A nanobody against ribosomal protein bL17

Our starting design is a nanobody that sits side-on, by its framework and CDR3, against the large ribosomal subunit protein bL17 of Mesomycoplasma hyopneumoniae. Nobody has measured binding here: every structure and outcome is a computed prediction.

The target: MANPHQIYRHDAAWDRQVFRSLATSLILHGHIKTTLDRAKRLRSVVEKLITKAKKNDLAARRQILSFLYGQKTKAGIKVMPYLFNKVAPRYQERNGGYTRIVRIPSRLGDNSKMAIIELV

The starting binder: QVQLVESGGGLVQPGGSLRLSCVASGFTFSSYSRYEMGWFRQAPGKEREGLSRIDGNDGSKTSYSDSVKGRFTISRDNAKNTVYLQMNSLKPEDTAVYYCARLDYINGDDIIRLYWGQGTQVTVSS

Predicted starting complex, target first:
Amino acid sequence: MANPHQIYRHDAAWDRQVFRSLATSLILHGHIKTTLDRAKRLRSVVEKLITKAKKNDLAARRQILSFLYGQKTKAGIKVMPYLFNKVAPRYQERNGGYTRIVRIPSRLGDNSKMAIIELV
Amino acid sequence: QVQLVESGGGLVQPGGSLRLSCVASGFTFSSYSRYEMGWFRQAPGKEREGLSRIDGNDGSKTSYSDSVKGRFTISRDNAKNTVYLQMNSLKPEDTAVYYCARLDYINGDDIIRLYWGQGTQVTVSS
Repeated sequence: MANPHQIYRHDAAWDRQVFRSLATSLILHGHIKTTLDRAKRLRSVVEKLITKAKKNDLAARRQILSFLYGQKTKAGIKVMPYLFNKVAPRYQERNGGYTRIVRIPSRLGDNSKMAIIELV
Repeated sequence: QVQLVESGGGLVQPGGSLRLSCVASGFTFSSYSRYEMGWFRQAPGKEREGLSRIDGNDGSKTSYSDSVKGRFTISRDNAKNTVYLQMNSLKPEDTAVYYCARLDYINGDDIIRLYWGQGTQVTVSS
């Protein structure tokens, strides 16, 4: 019998790449559809990135670049200026609460844990 | 500018009924071939959840979440540009802010834009 822990486990590098991609998509497009569990985790990640981006100093740029840089996506290169020039300025007068999670049923009927996470 | 204005909320006893209205205005229709109108709600400390959707063109197609199916009915009056939610057999757990929404789609189920109303409070308690 296969070890269930090993079958379902994702290593930390893979998981980091998934959330890097999700964060990039949310920042660039303003919304994404994903699972509810991923949306909840993504909320914490993206709100921290926006808070850092609002400071707009060299340290913040380095930290955000270190997280967002993905060699495999063109979006990873575009997201940095978009975050600083388009997204972060929208929230200068706000502390937290930059995202909203909306639970939606699937039209297929069996996917009750889906959600949209959007920038507000 | 797209504007959605909800009304009809209030305090009601368990087992009671309310009818919510959502008046839509200020549309500049895009080139999209498909959109829906929908009702969502958000209770304190919880995520906003979809309750019902209705086809935006003629209202012939509707859908409901399991939590409200059989109790809530969505409808549309195109002459008044208004969407309704008839809520029957209300329970305390239906207490929430209710939001009207417009959902623009591409390629079927891929949502490309969401427009939200300001919300109307519904409170179900003795």

Numbering runs sequentially along each chain, without an antibody scheme. Binder framework residues F40, R48 and W116 gather around V102 on a target strand, while G50 pairs backbones with target R103. In CDR3, I111 and L114 rest on target I116, and I111 makes a backbone hydrogen bond to target H31. Binder D109 forms a salt bridge with R107 in a target loop, which also lies near the binder's positively charged R34 and R53.

1. The first candidate, D109E+L114I in CDR3, scores about level with the start, which remains the incumbent. The longer glutamate keeps the salt bridge to target R107 and adds hydrogen bonds with R107 and K33, while isoleucine rests on target I116 as leucine did. The extra contacts bring no clear predicted benefit.

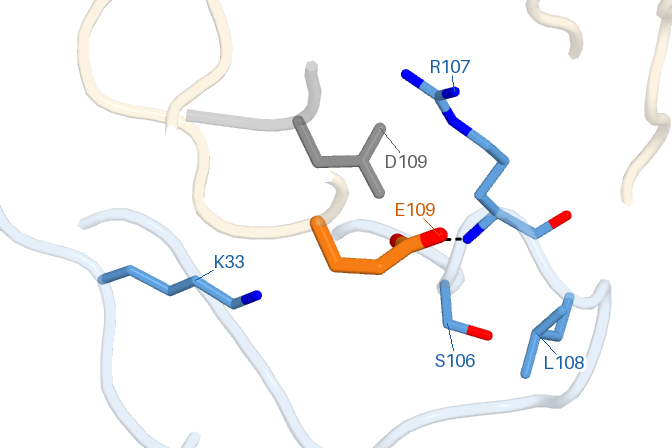
D109E near target K33 and R107, with the old side chain gray, the new one orange and target residues blue. Here and below, any dashes link polar atoms that lie close in one sampled model; the discussion ignores those that don't recur across predictions.

2. I112T, also in CDR3, leaves computed binding about unchanged and is not kept. Isoleucine only grazes target H31, and threonine only grazes H29 and H31, so this side chain seems to contribute little in this pose.

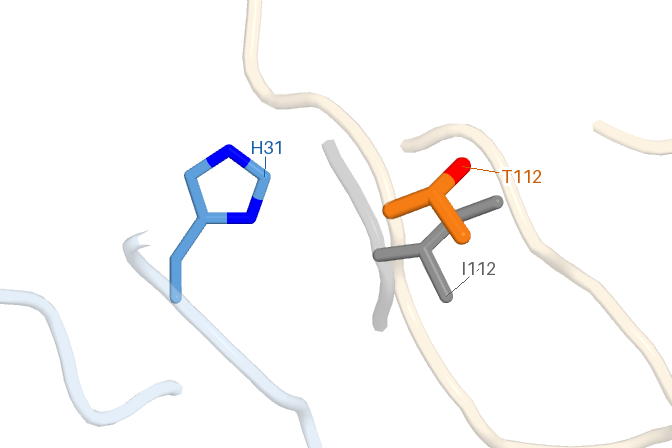
I112T beside target H31, with the old binder laid onto the new pose.

3. D109W+I112H is predicted to impair binding and is dropped. The model cannot place this candidate reliably. Tryptophan removes the charge that paired with target R107, but we cannot separate its effect from that of the histidine.

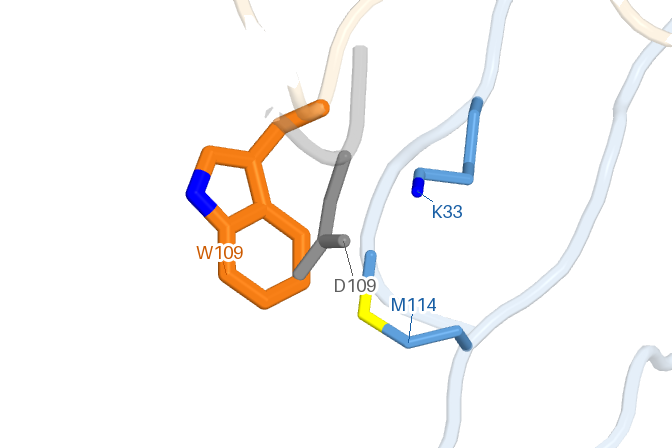
D109W with target K33 and M114, the old binder overlaid on the new pose.

4. I112Y roughly ties in the prediction, so the incumbent stays. A glancing contact with target H31 becomes a backbone hydrogen bond, and binder E47 loses its salt bridge to target R43. So far, this position tolerates both a small polar side chain and a large aromatic one.

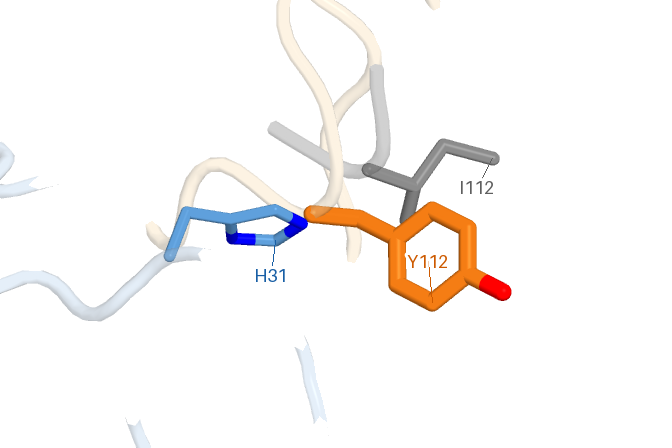
I112Y next to target H31.

5. With Y105W+I111T in CDR3, computed binding goes down, and we keep the start. Y105 had no steady contact, whereas I111 touched target H31 and I116. Losing hydrophobic surface at 111 is a plausible cause, but the new pose is uncertain and neither replacement is tested alone.

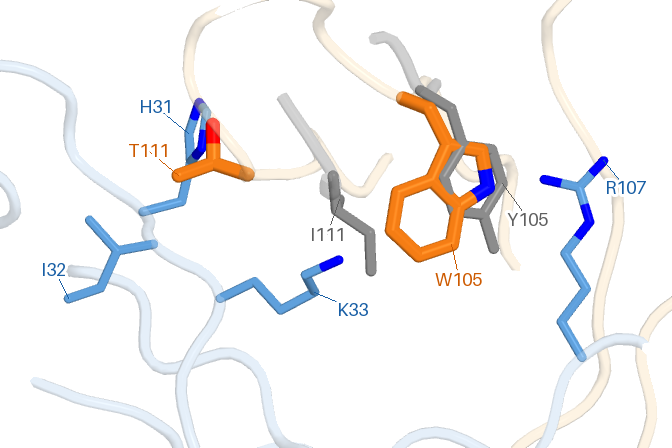
Y105W+I111T with target H31, I32, K33 and R107, the old binder overlaid on the new pose.

6. D109L+R113K comes out ahead in the prediction and becomes the incumbent. Leucine gives up the salt bridge to target R107 and merely brushes K33, while lysine lies against target H31, where arginine had no lasting partner. Now look at their neighbours: binder D110 pairs backbones with target K33, I112 leans on that same lysine, and I111 moves from target I116 to H29. The benefit may lie in this resettling of CDR3.

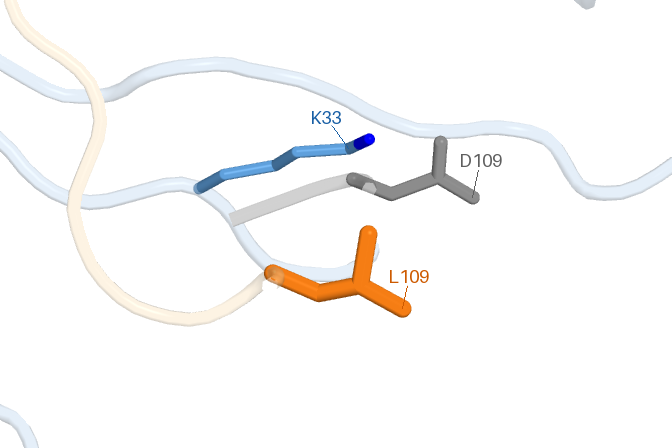
D109L near target K33, with the old binder laid onto the new pose.

7. G59D+D110P is predicted to strengthen binding, and both replacements carry forward. Position 59, in CDR2, makes no steady contact before or after. Proline keeps the backbone bond to target K33 and adds packing on L22, in a helix, and I32, in a strand. Its rigid, nonpolar ring probably suits this hydrophobic patch and may steady the loop.

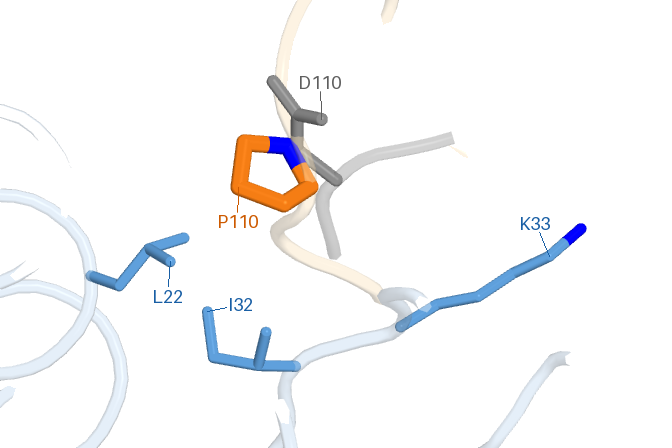
D110P among target L22, I32 and K33.

8. Computed binding goes up with M37E+Y105E+N107D, our new incumbent. Neither 37 in CDR1 nor 107 in CDR3 engages the target, and E105 only skims target K33, where tyrosine had packed. However, binder E36 gains a salt bridge to K33, and L109 settles against it. Added negative charge may suit this basic surface, though no single replacement can take the credit.

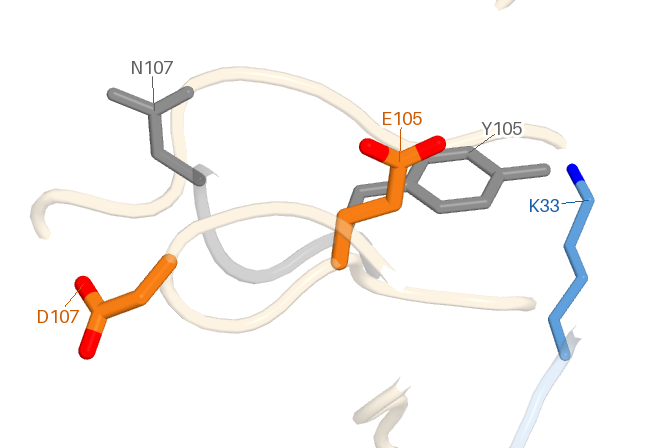
Y105E+N107D with target K33.

9. K61D, in CDR2, scores above the incumbent and takes its place. Lysine had no stable partner, while aspartate forms a salt bridge with target R107 and a hydrogen bond to the backbone of L108. With just one replacement, the likely reason is clear: a short acid complements this positively charged loop.

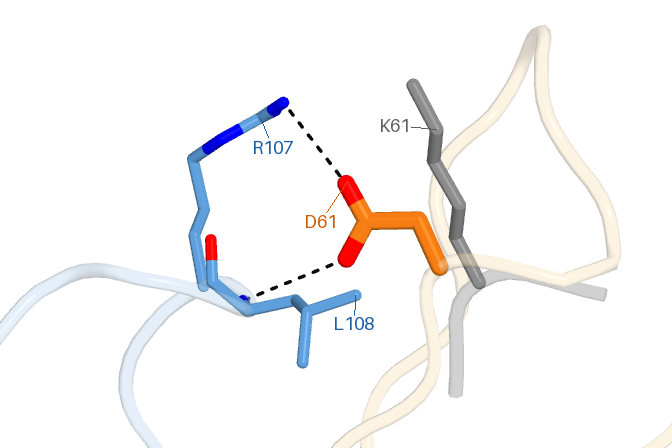
K61D beside target R107 and L108.

10. I112E is predicted to weaken binding sharply and is discarded. In the incumbent, isoleucine lies across target H31, I32 and K33; with glutamate, no dependable pose emerges. The position was tolerant when it hardly met the target, but a charge is presumably costly now that it packs against the strand.

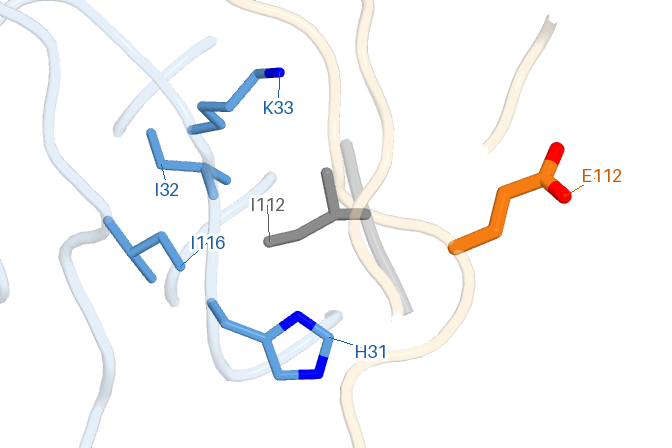
I112E with target H31, I32, K33 and I116.

11. The reversion K113R makes little predicted difference, and lysine stays. Its faint contact with target H31 disappears, as does binder L114's backbone bond there. This suggests that D109L mattered more in candidate 6, although the surrounding sequence has since changed.

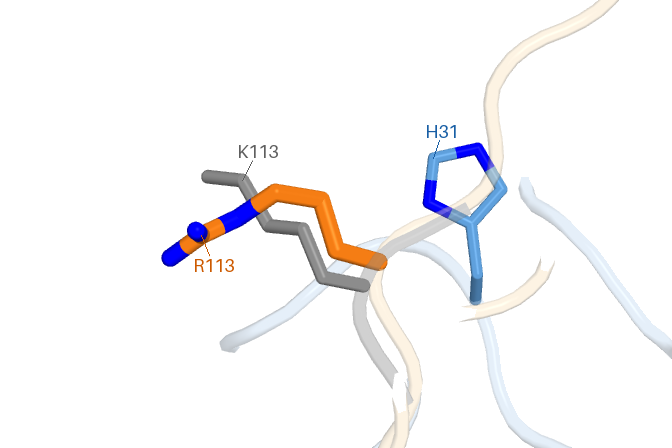
K113R near target H31.

12. L109D+P110I falls far behind in the prediction and is set aside. Aspartate scarcely reaches target K33, where leucine packed. Isoleucine preserves the backbone bond to K33 but loses proline's packing on target L22 and I32. Either loss could contribute.

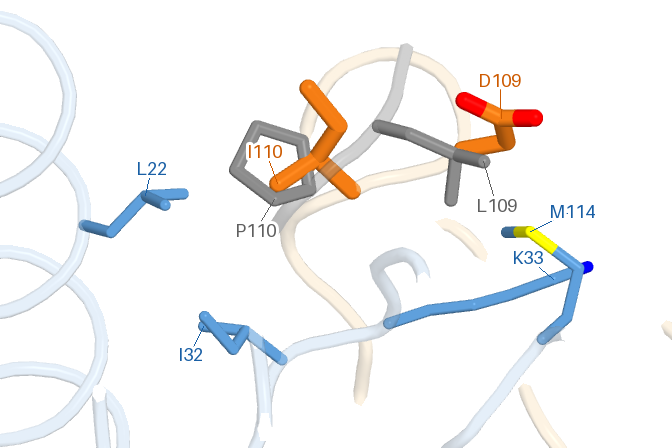
L109D+P110I with target L22, I32, K33 and M114.

13. R53W+D61W, in CDR2, scores far below the incumbent, which stands. R53 had rested on target P105 and R107, and D61 had bonded to R107 and L108. The new placement is too uncertain to read, but losing the acid and crowding the target loop with large rings are both plausible causes.

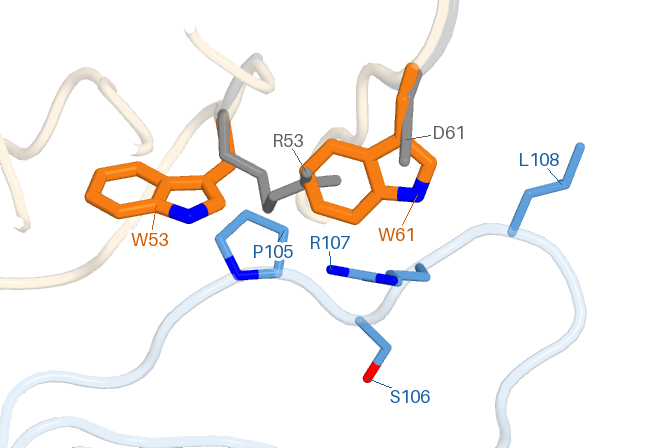
R53W+D61W with the target loop from P105 to L108.

14. Computed binding drops steeply with I111Q+L114Q, so neither is kept. I111 had covered target S25 and H29, and L114 had covered H31 and I116. The model finds no convincing arrangement, perhaps because polar glutamines substitute poorly for this hydrophobic packing.

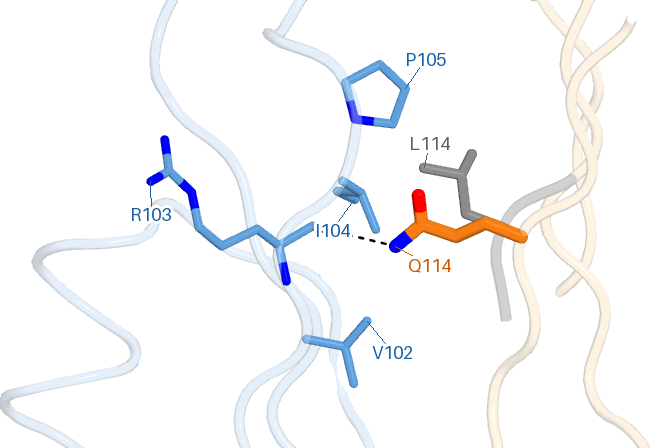
L114Q with target V102 to P105, the old binder overlaid on the new pose.

15. R34E+D61L+K113Y is predicted to impair binding severely and is dropped. None of the new residues holds a steady contact. R34E, in CDR1, removes a like charge near target R107 but also the packing there, and K113 had little contact to lose. Leucine forfeits D61's bonds to target R107 and L108, a likely cost given candidate 9.

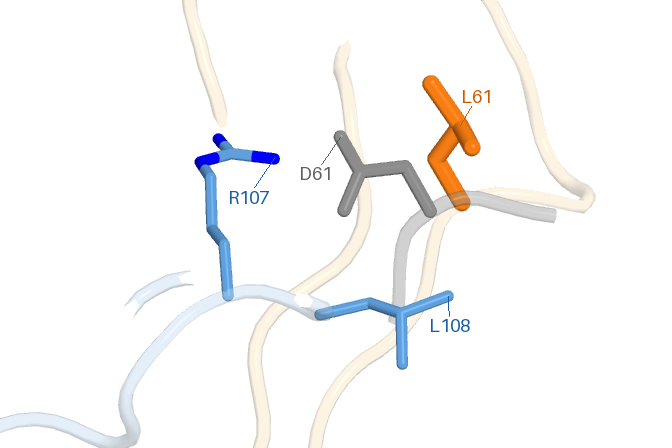
D61L beside target R107 and L108.

16. R53F+P110F+K113N comes out far behind in the prediction, leaving the incumbent in place. F53 rests on target I104 and P105 instead of P105 and R107, F110 adds target S25 to proline's contacts, and N113 has no steady partner. Elsewhere, binder F40 leaves target I116 and S63 loses its bond to target S106. These contacts do not readily explain so large a drop.

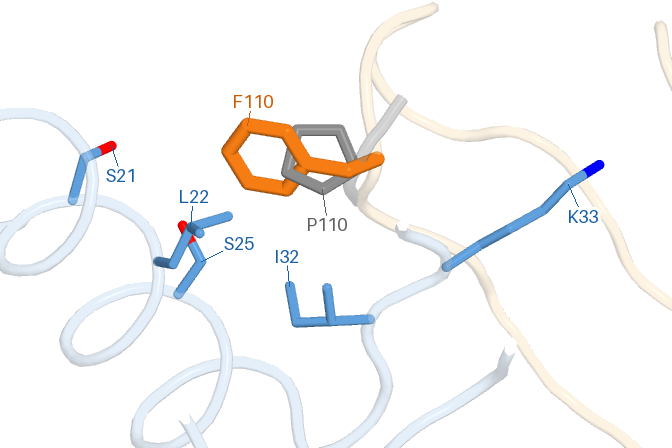
P110F among target L22, S25, I32 and K33.

17. L103W+I112L, in CDR3, scores about the same as the incumbent and is not adopted. Tryptophan covers target I104 and I116 as leucine did. L112 retains the packing on target H31 through K33, adding I116 and a backbone pairing with H31. Binder F40 and R48 lose some packing, which may offset these gains.

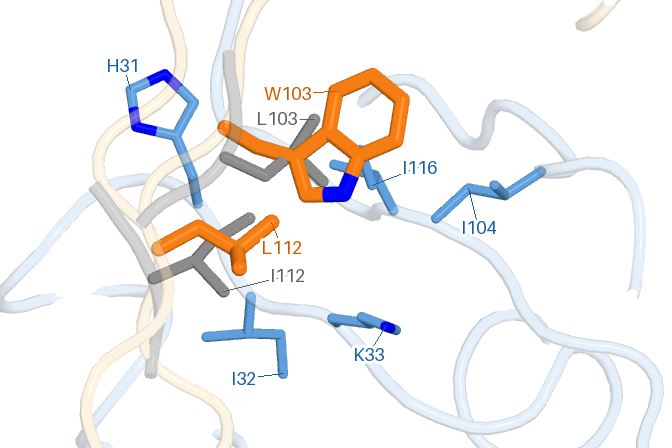
L103W+I112L with target H31, I32, K33, I104 and I116.

18. P110I alone is predicted to weaken binding greatly, so proline stays. Isoleucine keeps the backbone bond to target K33 and the packing on I32, but loses L22. This replacement could account for candidate 12 by itself, and it suggests that proline's shape or stiffness matters beyond its hydrophobicity.

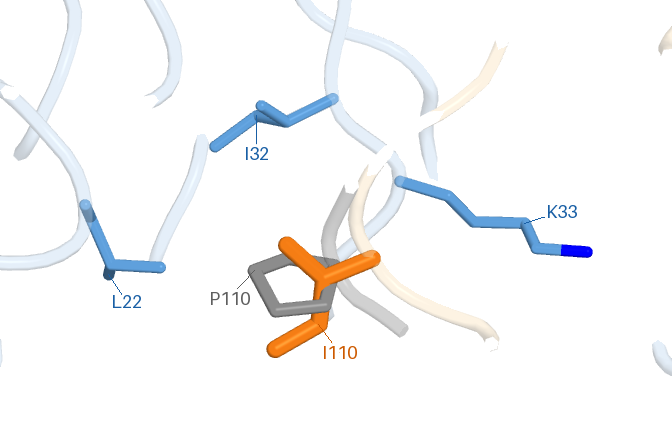
P110I among target L22, I32 and K33.

The best design overall is candidate 9, carrying M37E+G59D+K61D+Y105E+N107D+D109L+D110P+R113K. Its predicted binding is far better than the start's, and its interface is modelled with moderate confidence.

The final binder: QVQLVESGGGLVQPGGSLRLSCVASGFTFSSYSRYEEGWFRQAPGKEREGLSRIDGNDDSDTSYSDSVKGRFTISRDNAKNTVYLQMNSLKPEDTAVYYCARLDEIDGLPIIKLYWGQGTQVTVSS

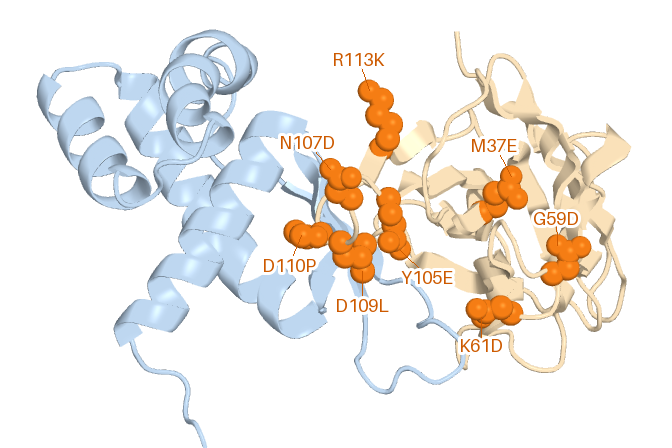
The final complex, with the target pale blue, the binder pale orange and side chains that differ from the start as orange spheres.

So what does this target want from a binder? The predictions favor a nonpolar stretch of CDR3 laid along target H31 to K33 and the adjoining helix. That means leucine at binder 109, proline at 110 against target L22 and I32, and aliphatic side chains at 111, 112 and 114. Beside it, binder F40 and a hydrophobic residue at 103 cover the target's V102, I104 and I116 patch, while G50 pairs backbones with target R103.

Around that packing, the predictions favor acids facing the target's basic residues, most clearly aspartate at binder 61 for target R107, with binder E36 meeting target K33. Binder 113 accepts lysine or arginine. They disfavor isoleucine in place of proline at 110 and an acid at 112. From combined replacements, and so less certainly, they also warn against polar side chains at 111 and 114, aromatic rings at 53 and 110, and hydrophobic residues at 61.